# Reviewing a nanobody against a YcfA-like protein

## The target surface

The target is a YcfA-like protein from Sulfobacillus, possibly one domain of a longer chain. The binder is a nanobody, which meets its target mainly through three loops, CDR1, CDR2 and CDR3. The surface it covers combines one face of a helix, rich in positive charge, with neighboring strands and loops that offer greasy and aromatic side chains.

Target sequence: MTAREVLRKLKKLGFVIDHVSGSHYILIGPQHQRTVVPFHGSRDLRQGTLLAIIKQAQVSEEVFRQL

Starting nanobody: QVQLVESGGGSVQAGGSLRLSCAASGNIDDFDVMGWFRQAPGKEREGVAALRVIFGITYYADSVKGRFTVSLDNAKNTVYLQMNSLKPEDTALYYCAAVDETRSRNLLKPSTYDYWGQGTQVTVSA

A model of the two together, with the target as the first chain:
């Protein structure tokens, strides 16, 4: 799953941009949950990074992958 | 191959308005950033405005803040530059640009971008 795909899914969940630091997108969810997405073009995110983003977004992996 | 095609250039009197369009041949969602640049004869190409595609965050050169607006229409796969209160010093060839992954924090530098259109001429007469 690419950073682009992850960012689109977070937008669907109601996340908004707090700011961008270099290649890192800092996002805030509708319940003030914070997650950070490293944007590295078309490459897939590492599994560990992806799972951390999903956990910080406070949604299940199953629900997130289905968005 | 990614192709960017600018349109909407022309001649206008000072104080007038123009809207430039940049149509992308690929999926615009494949880009991190799209930007507008301009180059007057004998000058270096300079950044005018930029937009982060997924969230629509906009950036402007100080010389155009409050006069120009960059925007995105995902349904039309198109980025716009609305230019109001035009001045003779805005006369230039205007380029659309895009990049898949930015490695620079300066989105108004030409070296940040990999894909370029051919340009559309804007001429503002006194």
């Amino acid at each position: 799953m690419t950073a682009r795909e992850v960012l689109r899914k977070l937008k669907k969940l109601g996340f908004v941009i707090d700011h961008v630091s270099g290649s890192h997108y800092i996002l805030i969810g509708p319940q003030h949950q914070r997650t950070v997405v490293p944007f590295h073009g078309s490459r897939d995110l590492r599994q560990g990074t992806l799972l951390a983003i999903i956990k910080q977004a406070q949604v299940s992996e199953e629900v997130f992958r289905q968005l | 191959q990614v192709q960017l095609v600018e349109s909407g250039g022309g001649s206008v009197q000072a104080g007038g308005s123009l809207r430039l369009s940049c149509a992308a041949s690929g999926n615009i969602d494949d880009f991190d950033v799209m930007g507008w640049f301009r180059q007057a004869p004998g000058k270096e190409r300079e950044g005018v405005a930029a937009l982060r595609v997924i969230f629509g965050i906009t950036y402007y050169a100080d010389s155009v803040k409050g006069r120009f607006t960059v925007s995105l229409d995902n349904a039309k796969n198109t980025v716009y530059l609305q230019m109001n209160s035009l001045k003779p010093e805005d006369t230039a060839l205007y380029y659309c640009a895009a990049v898949d992954e930015t490695r620079s924090r300066n989105l108004l530098k030409p070296s940040t971008y990999d894909y370029w259109g051919q340009g559309t001429q804007v001429t503002v007469s006194a």

Residues are numbered sequentially along each chain, not by an antibody scheme. On the target, R4, L7, R8 and K11 lie on the helix, I17, V20 and Y25 on the strands, and G22 and F39 in loops. Structures and outcomes alike are computed, not measured: each verdict on binding follows how favorably a structure prediction model rates that variant's interface. Whether any of these designs binds in reality is unknown. The starting nanobody has no reliably placed pose, so its contacts cannot be read.

## Loop tips in CDR1, CDR2 and CDR3

The first variant carries F31L/F55I/E101Y/T102I, spread over all three loops. The likely effect of F31L/F55I/E101Y/T102I is that predicted binding gets weaker, so the starting nanobody remains the parent sequence. Neither the old nor the new side chains have a dependable position against the target. One possible reason is that F31L and F55I remove two aromatic rings, but the contacts cannot confirm it.

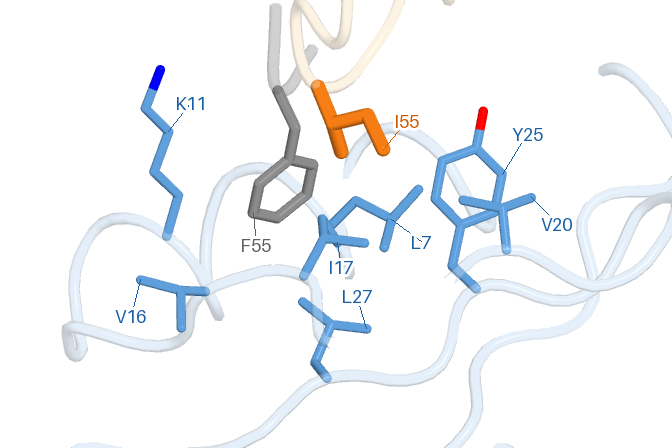
F55I in CDR2, with the old side chain in gray, the new one in orange and target residues, including L7, K11, I17 and L27, in blue. Each close-up shows one of several predicted models, with close polar atoms joined by dashes; the text follows the consensus of the predictions, so the two can differ.

The next variant carries D29M/D30S in CDR1 and I54G in CDR2. D29M/D30S/I54G: a worse binder, by prediction, and the parent sequence stands. Again no contacts can be assigned before or after. Glycine at 54 has no side chain to offer the target, which may contribute, though the two CDR1 substitutions are not separated from it.

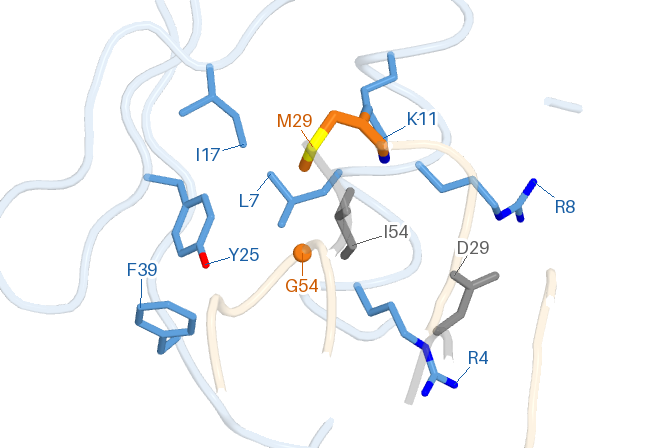
I54G and D29M, shown with target residues including R4, L7, R8 and K11.

E101D/R105T changes two CDR3 positions. Predicted binding verdict, E101D/R105T in the binder: steady. The parent sequence is kept. E101D preserves the negative charge on a shorter side chain, while R105T gives up a positive one. With no trustworthy pose on either side, the contacts do not show why the pair makes so little difference.

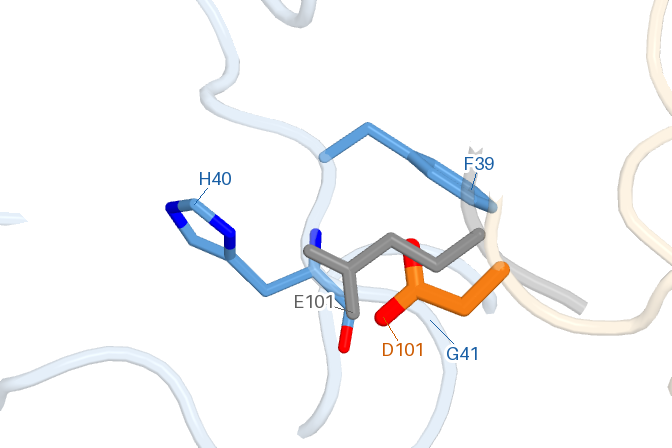
E101D in CDR3, shown with target residues F39, H40 and G41.

## The middle of CDR3 and the face of CDR2

D29V/T102L pairs a CDR1 substitution with one in mid-CDR3. Bearing the D29V/T102L substitutions, the binder is predicted to bind the target more strongly, and it becomes the parent sequence. A readable pose now appears. V29 makes no steady contact, but L102 lies against V20, S23, H24, Y25 and F39 of the target. Leucine is greasier than threonine and probably suits the aromatic Y25 and F39 better, though the two substitutions are not tested apart.

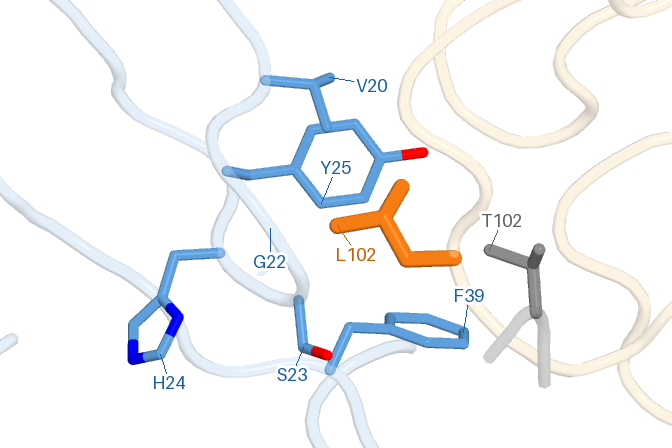
T102L in CDR3, shown with target residues including V20, Y25 and F39.

R52I/I57F/R105D alters two CDR2 positions and one in CDR3. The R52I/I57F/R105D variant's predicted binding to the target outperforms the parent sequence by a wide margin, and the variant replaces it. R52 only grazes target I17, V20 and Y25, whereas I52 sits firmly against I17 and Y25. Position 57 rests on I17 with either side chain. R105 has no steady partner, but D105 contacts V20, S21 and G22, and its side chain hydrogen-bonds to the backbone of G22. Elsewhere, binder D32 trades a hydrogen bond with target Y25 for a salt bridge with R4, E101 reaches G41, L107 reaches V20, and L102 lets go of V20 and S23. A plausible reason is that isoleucine suits the greasy strand better than charged arginine does, but no single substitution can claim the gain.

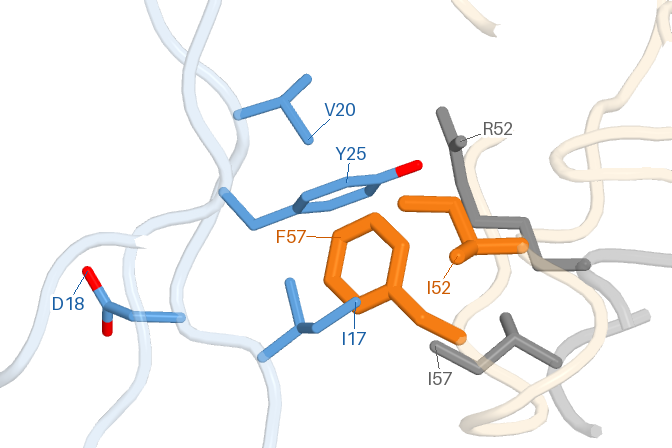
R52I and I57F in CDR2, shown with target residues I17, D18, V20 and Y25.

V29D/I52T/R103V touches all three loops. V29D/I52T/R103V makes predicted binding far weaker, and the parent sequence is unchanged. I52 touches both I17 and Y25 of the target; T52 keeps only I17. D29 gains a backbone hydrogen bond to R8, where V29 merely brushed R4 and R8. V103, like R103 before it, has only loose contact, now with S23 as well as F39. Binder Y59 gains packing on V20 and a side-chain hydrogen bond to its backbone, while L102 loses Y25 and D105 loses its packing on G22. Threonine's smaller, more polar side chain may serve the strand less well, but the three substitutions are not separated.

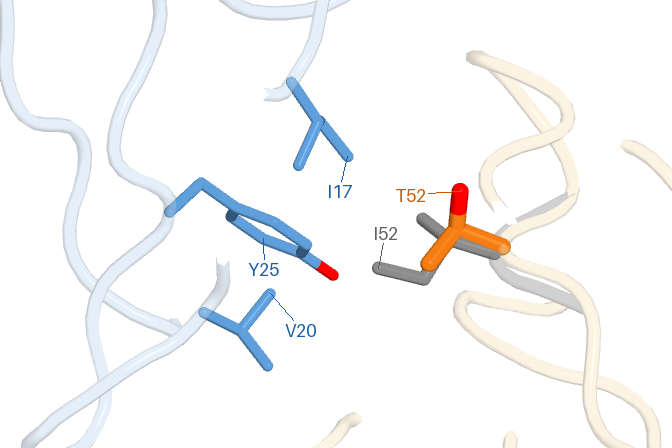
I52T in CDR2, shown with target residues I17, V20 and Y25.

## Charged and greasy anchors across the loops

F31L/D32P/F57V/D105L changes two CDR1 positions, one in CDR2 and one in CDR3. The likely effect of F31L/D32P/F57V/D105L is that predicted binding gets much weaker, and the parent sequence holds. In the parent, F31 grazes target R4, D32 forms a salt bridge with R4, F57 lies on I17, and D105 engages V20, S21 and G22. None of these contacts can be placed with confidence in the variant. Leucine's side chain cannot replace D105's hydrogen bond to the G22 backbone, which may be part of the loss.

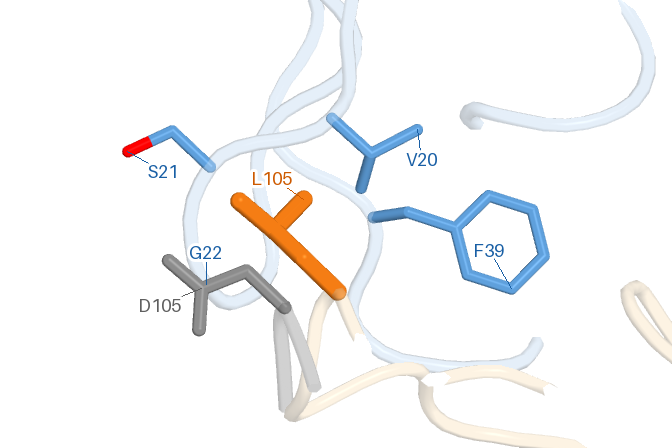
D105L in CDR3, shown with target residues V20, S21, G22 and F39.

V29D/I52S/L102P again spans the three loops. V29D/I52S/L102P: a much worse binder, as modelled, so the parent sequence does not change. I52 had covered I17 and Y25 of the target, and L102 had covered Y25 and F39, while V29 only skimmed R4 and R8. The variant has no dependable pose. Serine and proline both offer less greasy surface than the side chains they replace, a likely but unseparated cause.

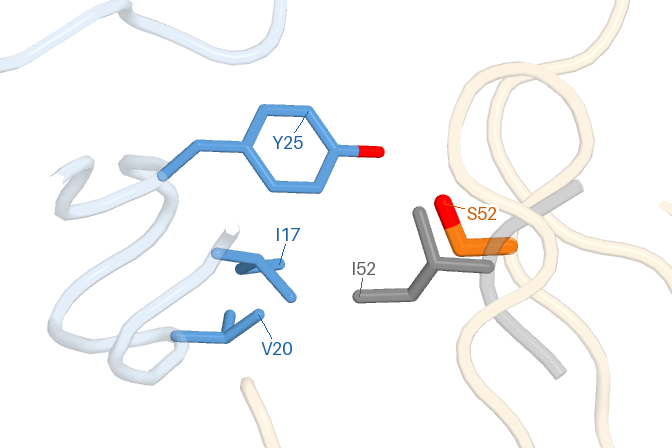
I52S in CDR2, shown with target residues I17, V20 and Y25.

L102Q/R103W alters neighbors in CDR3. Predicted binding verdict, L102Q/R103W in the binder: greatly worsened. The parent sequence stays. L102 packs against target Y25 and F39, while R103 has only a loose touch on F39, and neither new side chain can be placed reliably. Polar glutamine is probably a poorer partner than leucine for that aromatic pair, though the bulky tryptophan beside it may also matter.

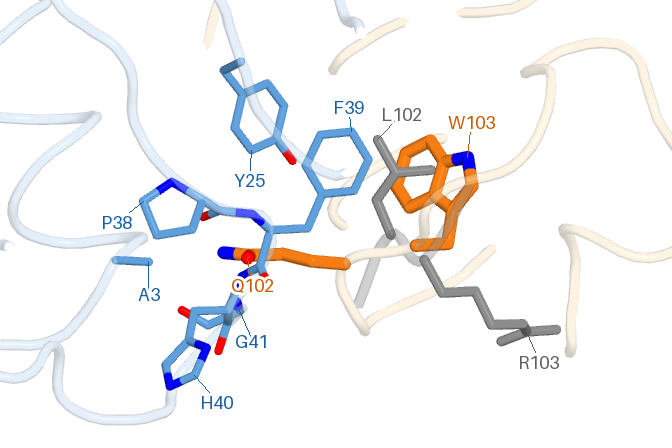
L102Q and R103W laid onto the earlier design's pose, with target residues including Y25, F39 and H40.

## CDR1 and the upper part of CDR3

F31L/M34V/R103V makes two substitutions in CDR1 and one in CDR3. Bearing the F31L/M34V/R103V substitutions, the binder is predicted to bind the target more strongly, and it becomes the parent sequence. L31 gives up F31's slight touch on R4, and position 34 has no steady contact before or after. V103 settles against target H40, where R103 had only grazed F39. Binder E101 gains a salt bridge with R4 but leaves G41; L102 gains a backbone-to-backbone hydrogen bond with H40; D105 gains F39 but loses its packing on G22; and D30 loses its backbone hydrogen bond to R4. Compact, greasy valine may settle more easily here than long, charged arginine, but the three substitutions arrive together.

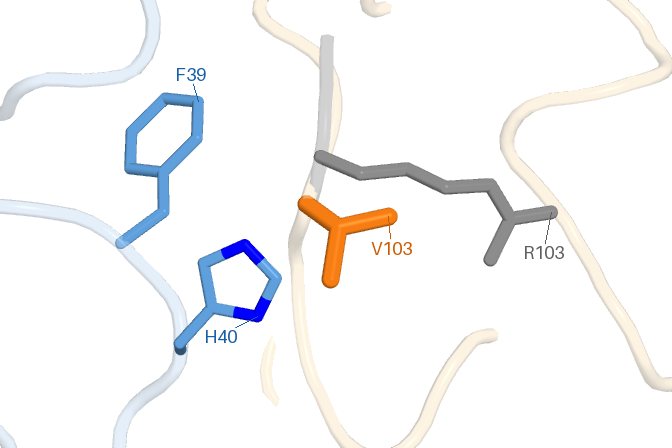
R103V in CDR3, shown with target residues F39 and H40.

F55V/D100E/E101S/D105L changes one CDR2 position and three in CDR3. The F55V/D100E/E101S/D105L variant's predicted binding to the target falls far below that of the parent sequence, which is retained. F55 packs against L7, K11, I17 and L27 of the target. D100 offers R4 a backbone hydrogen bond. E101 holds R4 by a salt bridge, touches H40 and hydrogen-bonds to S42, while D105 contacts V20, S21 and F39 and bonds to the G22 backbone. The variant's pose is too uncertain to show what survives. Valine is smaller than phenylalanine and has no ring, so it probably fills the space at 55 less well, but the substitutions cannot be ranked.

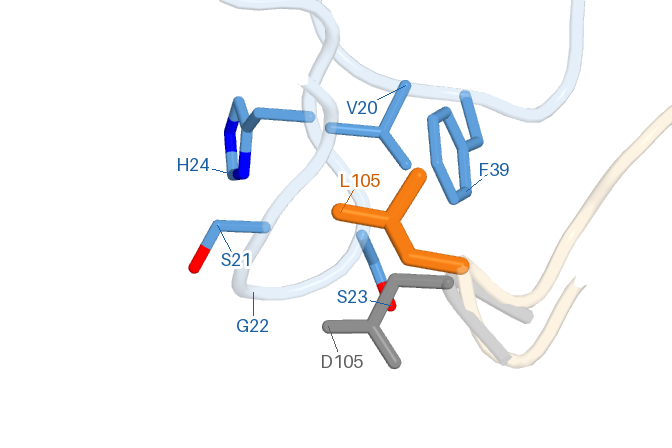
D105L laid onto the earlier design's pose, with target residues including V20, S21, G22 and F39.

D32W/T112Q pairs a CDR1 substitution with one late in CDR3. D32W/T112Q makes predicted binding no different, so the parent sequence is kept. D32's salt bridge with target R4 gives way to W32 packing on R4, L7 and Y25, with a hydrogen bond to Y25. Position 112 has no steady contact either way. D30 regains its backbone hydrogen bond to R4 and L102 reaches A3 and R4, but I52 loses Y25, and I54 loses L7 and a backbone hydrogen bond to K11. These gains and losses may roughly cancel.

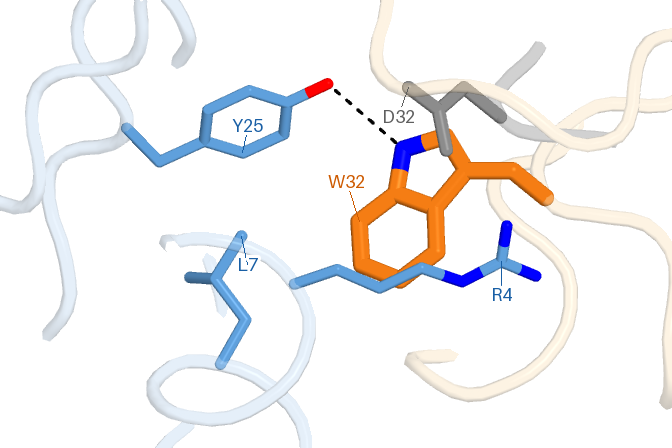
D32W in CDR1, shown with target residues R4, L7 and Y25.

D32R/E101M/S104T changes one CDR1 position and two in CDR3. The likely effect of D32R/E101M/S104T is that predicted binding gets much weaker, and the parent sequence stands. D32 and E101 both form salt bridges with target R4, E101 also contacts H40 and S42, and S104 barely reaches F39. No new contact can be placed with confidence. Arginine at 32 would bring positive charge toward R4, so repulsion is a reasonable suspicion, though the loss of E101's charge is mixed in.

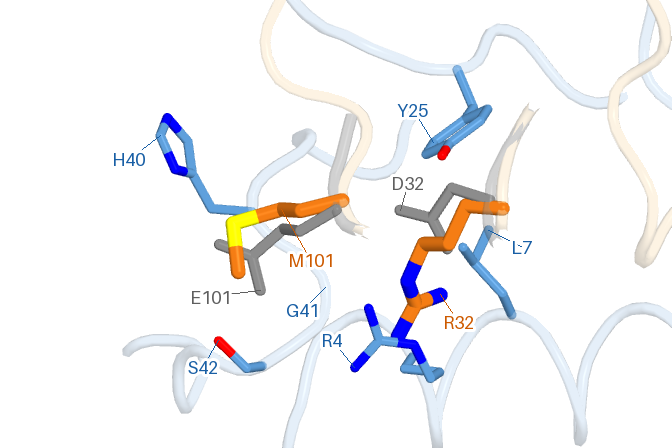
E101M and D32R laid onto the earlier design's pose, with target residues including R4, H40 and S42.

V29D/D32W/S104G/K109D makes two substitutions in CDR1 and two in CDR3. V29D/D32W/S104G/K109D: a better binder, by prediction, and the new parent sequence. W32 takes up R4, L7 and Y25 of the target and hydrogen-bonds to Y25, in place of D32's salt bridge with R4. G104 has light contact with V20, G22 and F39, and positions 29 and 109 have no steady partner before or after. L102 gains A3 and R4, and V103 gains a backbone hydrogen bond to Y25. In exchange, E101 loses its salt bridge with R4, and I54 loses L7 and its backbone bond to K11. Tryptophan's broad aromatic surface may help offset the lost charge pairs, but the contacts do not show what the other substitutions add.

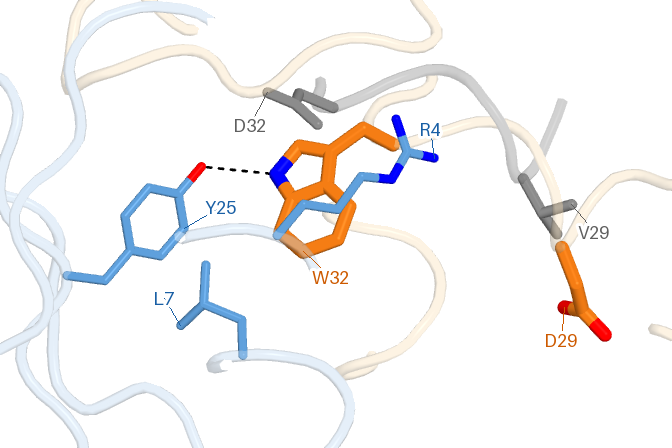
D32W and V29D in CDR1, shown with target residues R4, L7 and Y25.

## The CDR2 tip and the CDR3 base

I54Y/F55Y/G104S changes two neighbors in CDR2 and one position in CDR3. Predicted binding verdict, I54Y/F55Y/G104S in the binder: greatly worsened. The parent sequence remains. I54 rests on target R8, and Y54 adds K11. Y55 keeps F55's partners L7, K11, I17 and L27, adds V16, and forms side-chain hydrogen bonds to the backbone of L7 and K11. S104 touches its surroundings as lightly as G104 did. On contacts alone this looks at least as good, so they do not explain the drop.

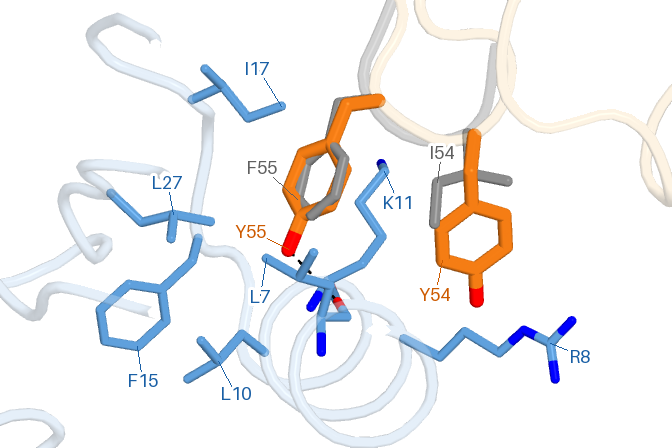
F55Y and I54Y in CDR2, shown with target residues including L7, R8, K11 and I17.

I54D/F55L/D100W/D105E spans CDR2 and CDR3. Bearing the I54D/F55L/D100W/D105E substitutions, the binder is predicted to bind the target far less strongly, and the parent sequence is unchanged. I54 sits on R8 of the target, F55 on L7, K11, I17 and L27, and D100 makes a backbone hydrogen bond to R4. D105 packs on V20, S21 and G22 and bonds to G22 through both side chain and backbone. The variant offers no reliable pose. Glutamate keeps D105's charge but is longer, and may not fit the same close arrangement; the other substitutions could matter as much.

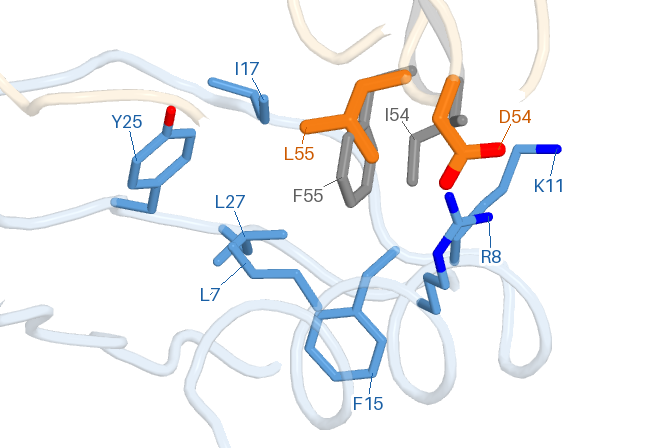
F55L and I54D laid onto the earlier design's pose, with target residues including L7, R8, K11 and I17.

L31E/I54Q/D100W places one substitution in each loop. The L31E/I54Q/D100W variant's predicted binding to the target falls far below that of the parent sequence, which stays in place. L31 only brushes target R4, I54 packs on R8, and D100 hydrogen-bonds to R4 through its backbone. None of the replacements has a dependable position. Tryptophan is far bulkier than aspartate and may disturb the loop at 100, but this variant does not isolate it.

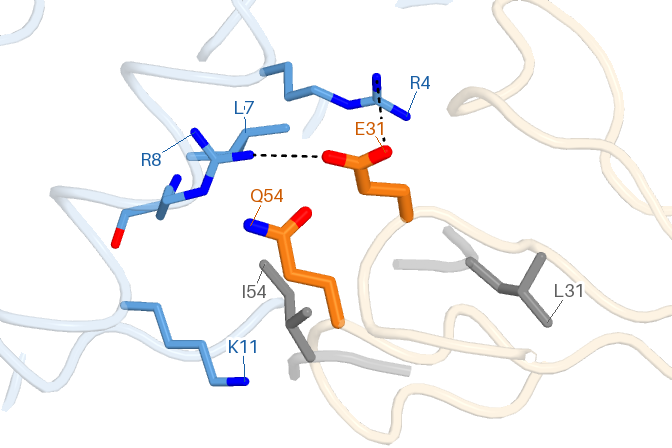
I54Q and L31E, shown with target residues R4, L7, R8 and K11.

W32D/I52R/F57I/L102T alters one CDR1 position, two in CDR2 and one in CDR3. W32D/I52R/F57I/L102T makes predicted binding far weaker, and the parent sequence is not replaced. The whole pose shifts. D32 keeps a hydrogen bond to target Y25 and touches F39, but W32's packing on R4, L7 and Y25 is gone. R52 moves to V20, leaving I17 and Y25; I57 only grazes I17, and H19 is lost; T102 has faint contact with G22 and S23 in place of A3, R4, Y25 and F39. V103 loses its backbone bond to Y25, and D105 loses V20 and S21. I54 gains R4, L7 and a backbone bond to K11, evidently without making up the difference. The shared loss of greasy and aromatic surface is the likeliest reason.

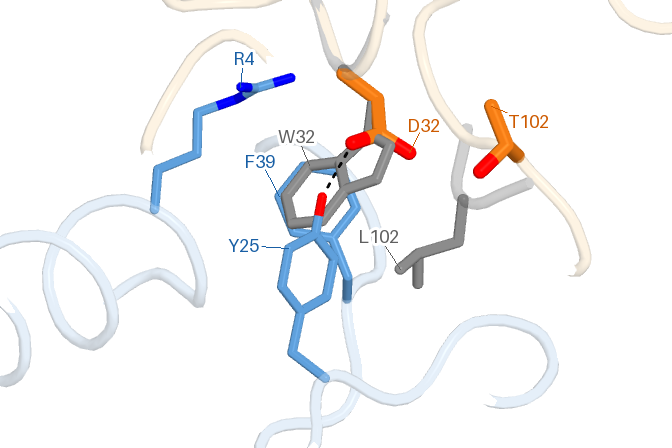
W32D and L102T, with the old binder laid onto the new pose, shown with target residues R4, Y25 and F39.

## The complete interface

The best design overall is the V29D/D32W/S104G/K109D variant, predicted to bind far more strongly than the starting nanobody, with a confidently modelled interface.

Best design: QVQLVESGGGSVQAGGSLRLSCAASGNIDDLWVVGWFRQAPGKEREGVAALIVIFGFTYYADSVKGRFTVSLDNAKNTVYLQMNSLKPEDTALYYCAAVDELVGDNLLDPSTYDYWGQGTQVTVSA

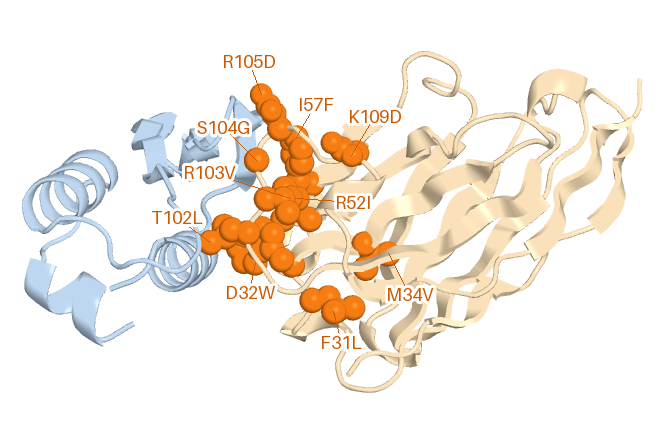
The whole complex, with the target in pale blue, the binder in pale orange and the side chains that differ from the start as orange spheres.

## What this target wants from a binder

The predictions favor a greasy, partly aromatic core with a few well-placed polar contacts. At binder position 52, they favor isoleucine against I17 and Y25; threonine, serine and arginine all appear in variants that fare far worse. Phenylalanine suits 57, beside I17 and H19, and 55, over L7, K11, I17 and L27. No replacement for F55 does well, not even tyrosine with its added contacts. Leucine suits 102, near A3, R4, Y25 and F39, while proline, glutamine and threonine there accompany large losses.

Position 105 favors aspartate, whose short side chain bonds to the G22 backbone; leucine and longer glutamate both coincide with large losses. Position 100 favors keeping aspartate, since glutamate and bulky tryptophan appear only in losing variants. Isoleucine is the safest choice at 54. Position 32 accepts either aspartate, paired with R4, or tryptophan, spread over R4, L7 and Y25, but arginine and proline there are best avoided.

Most of these lessons come from substitutions made together, so they are leanings, not proofs. Valine at 103 and aspartate at 29 each occur in both stronger and weaker variants, and so give little guidance alone. The most useful next step is to test single substitutions at 52, 55, 102 and 105.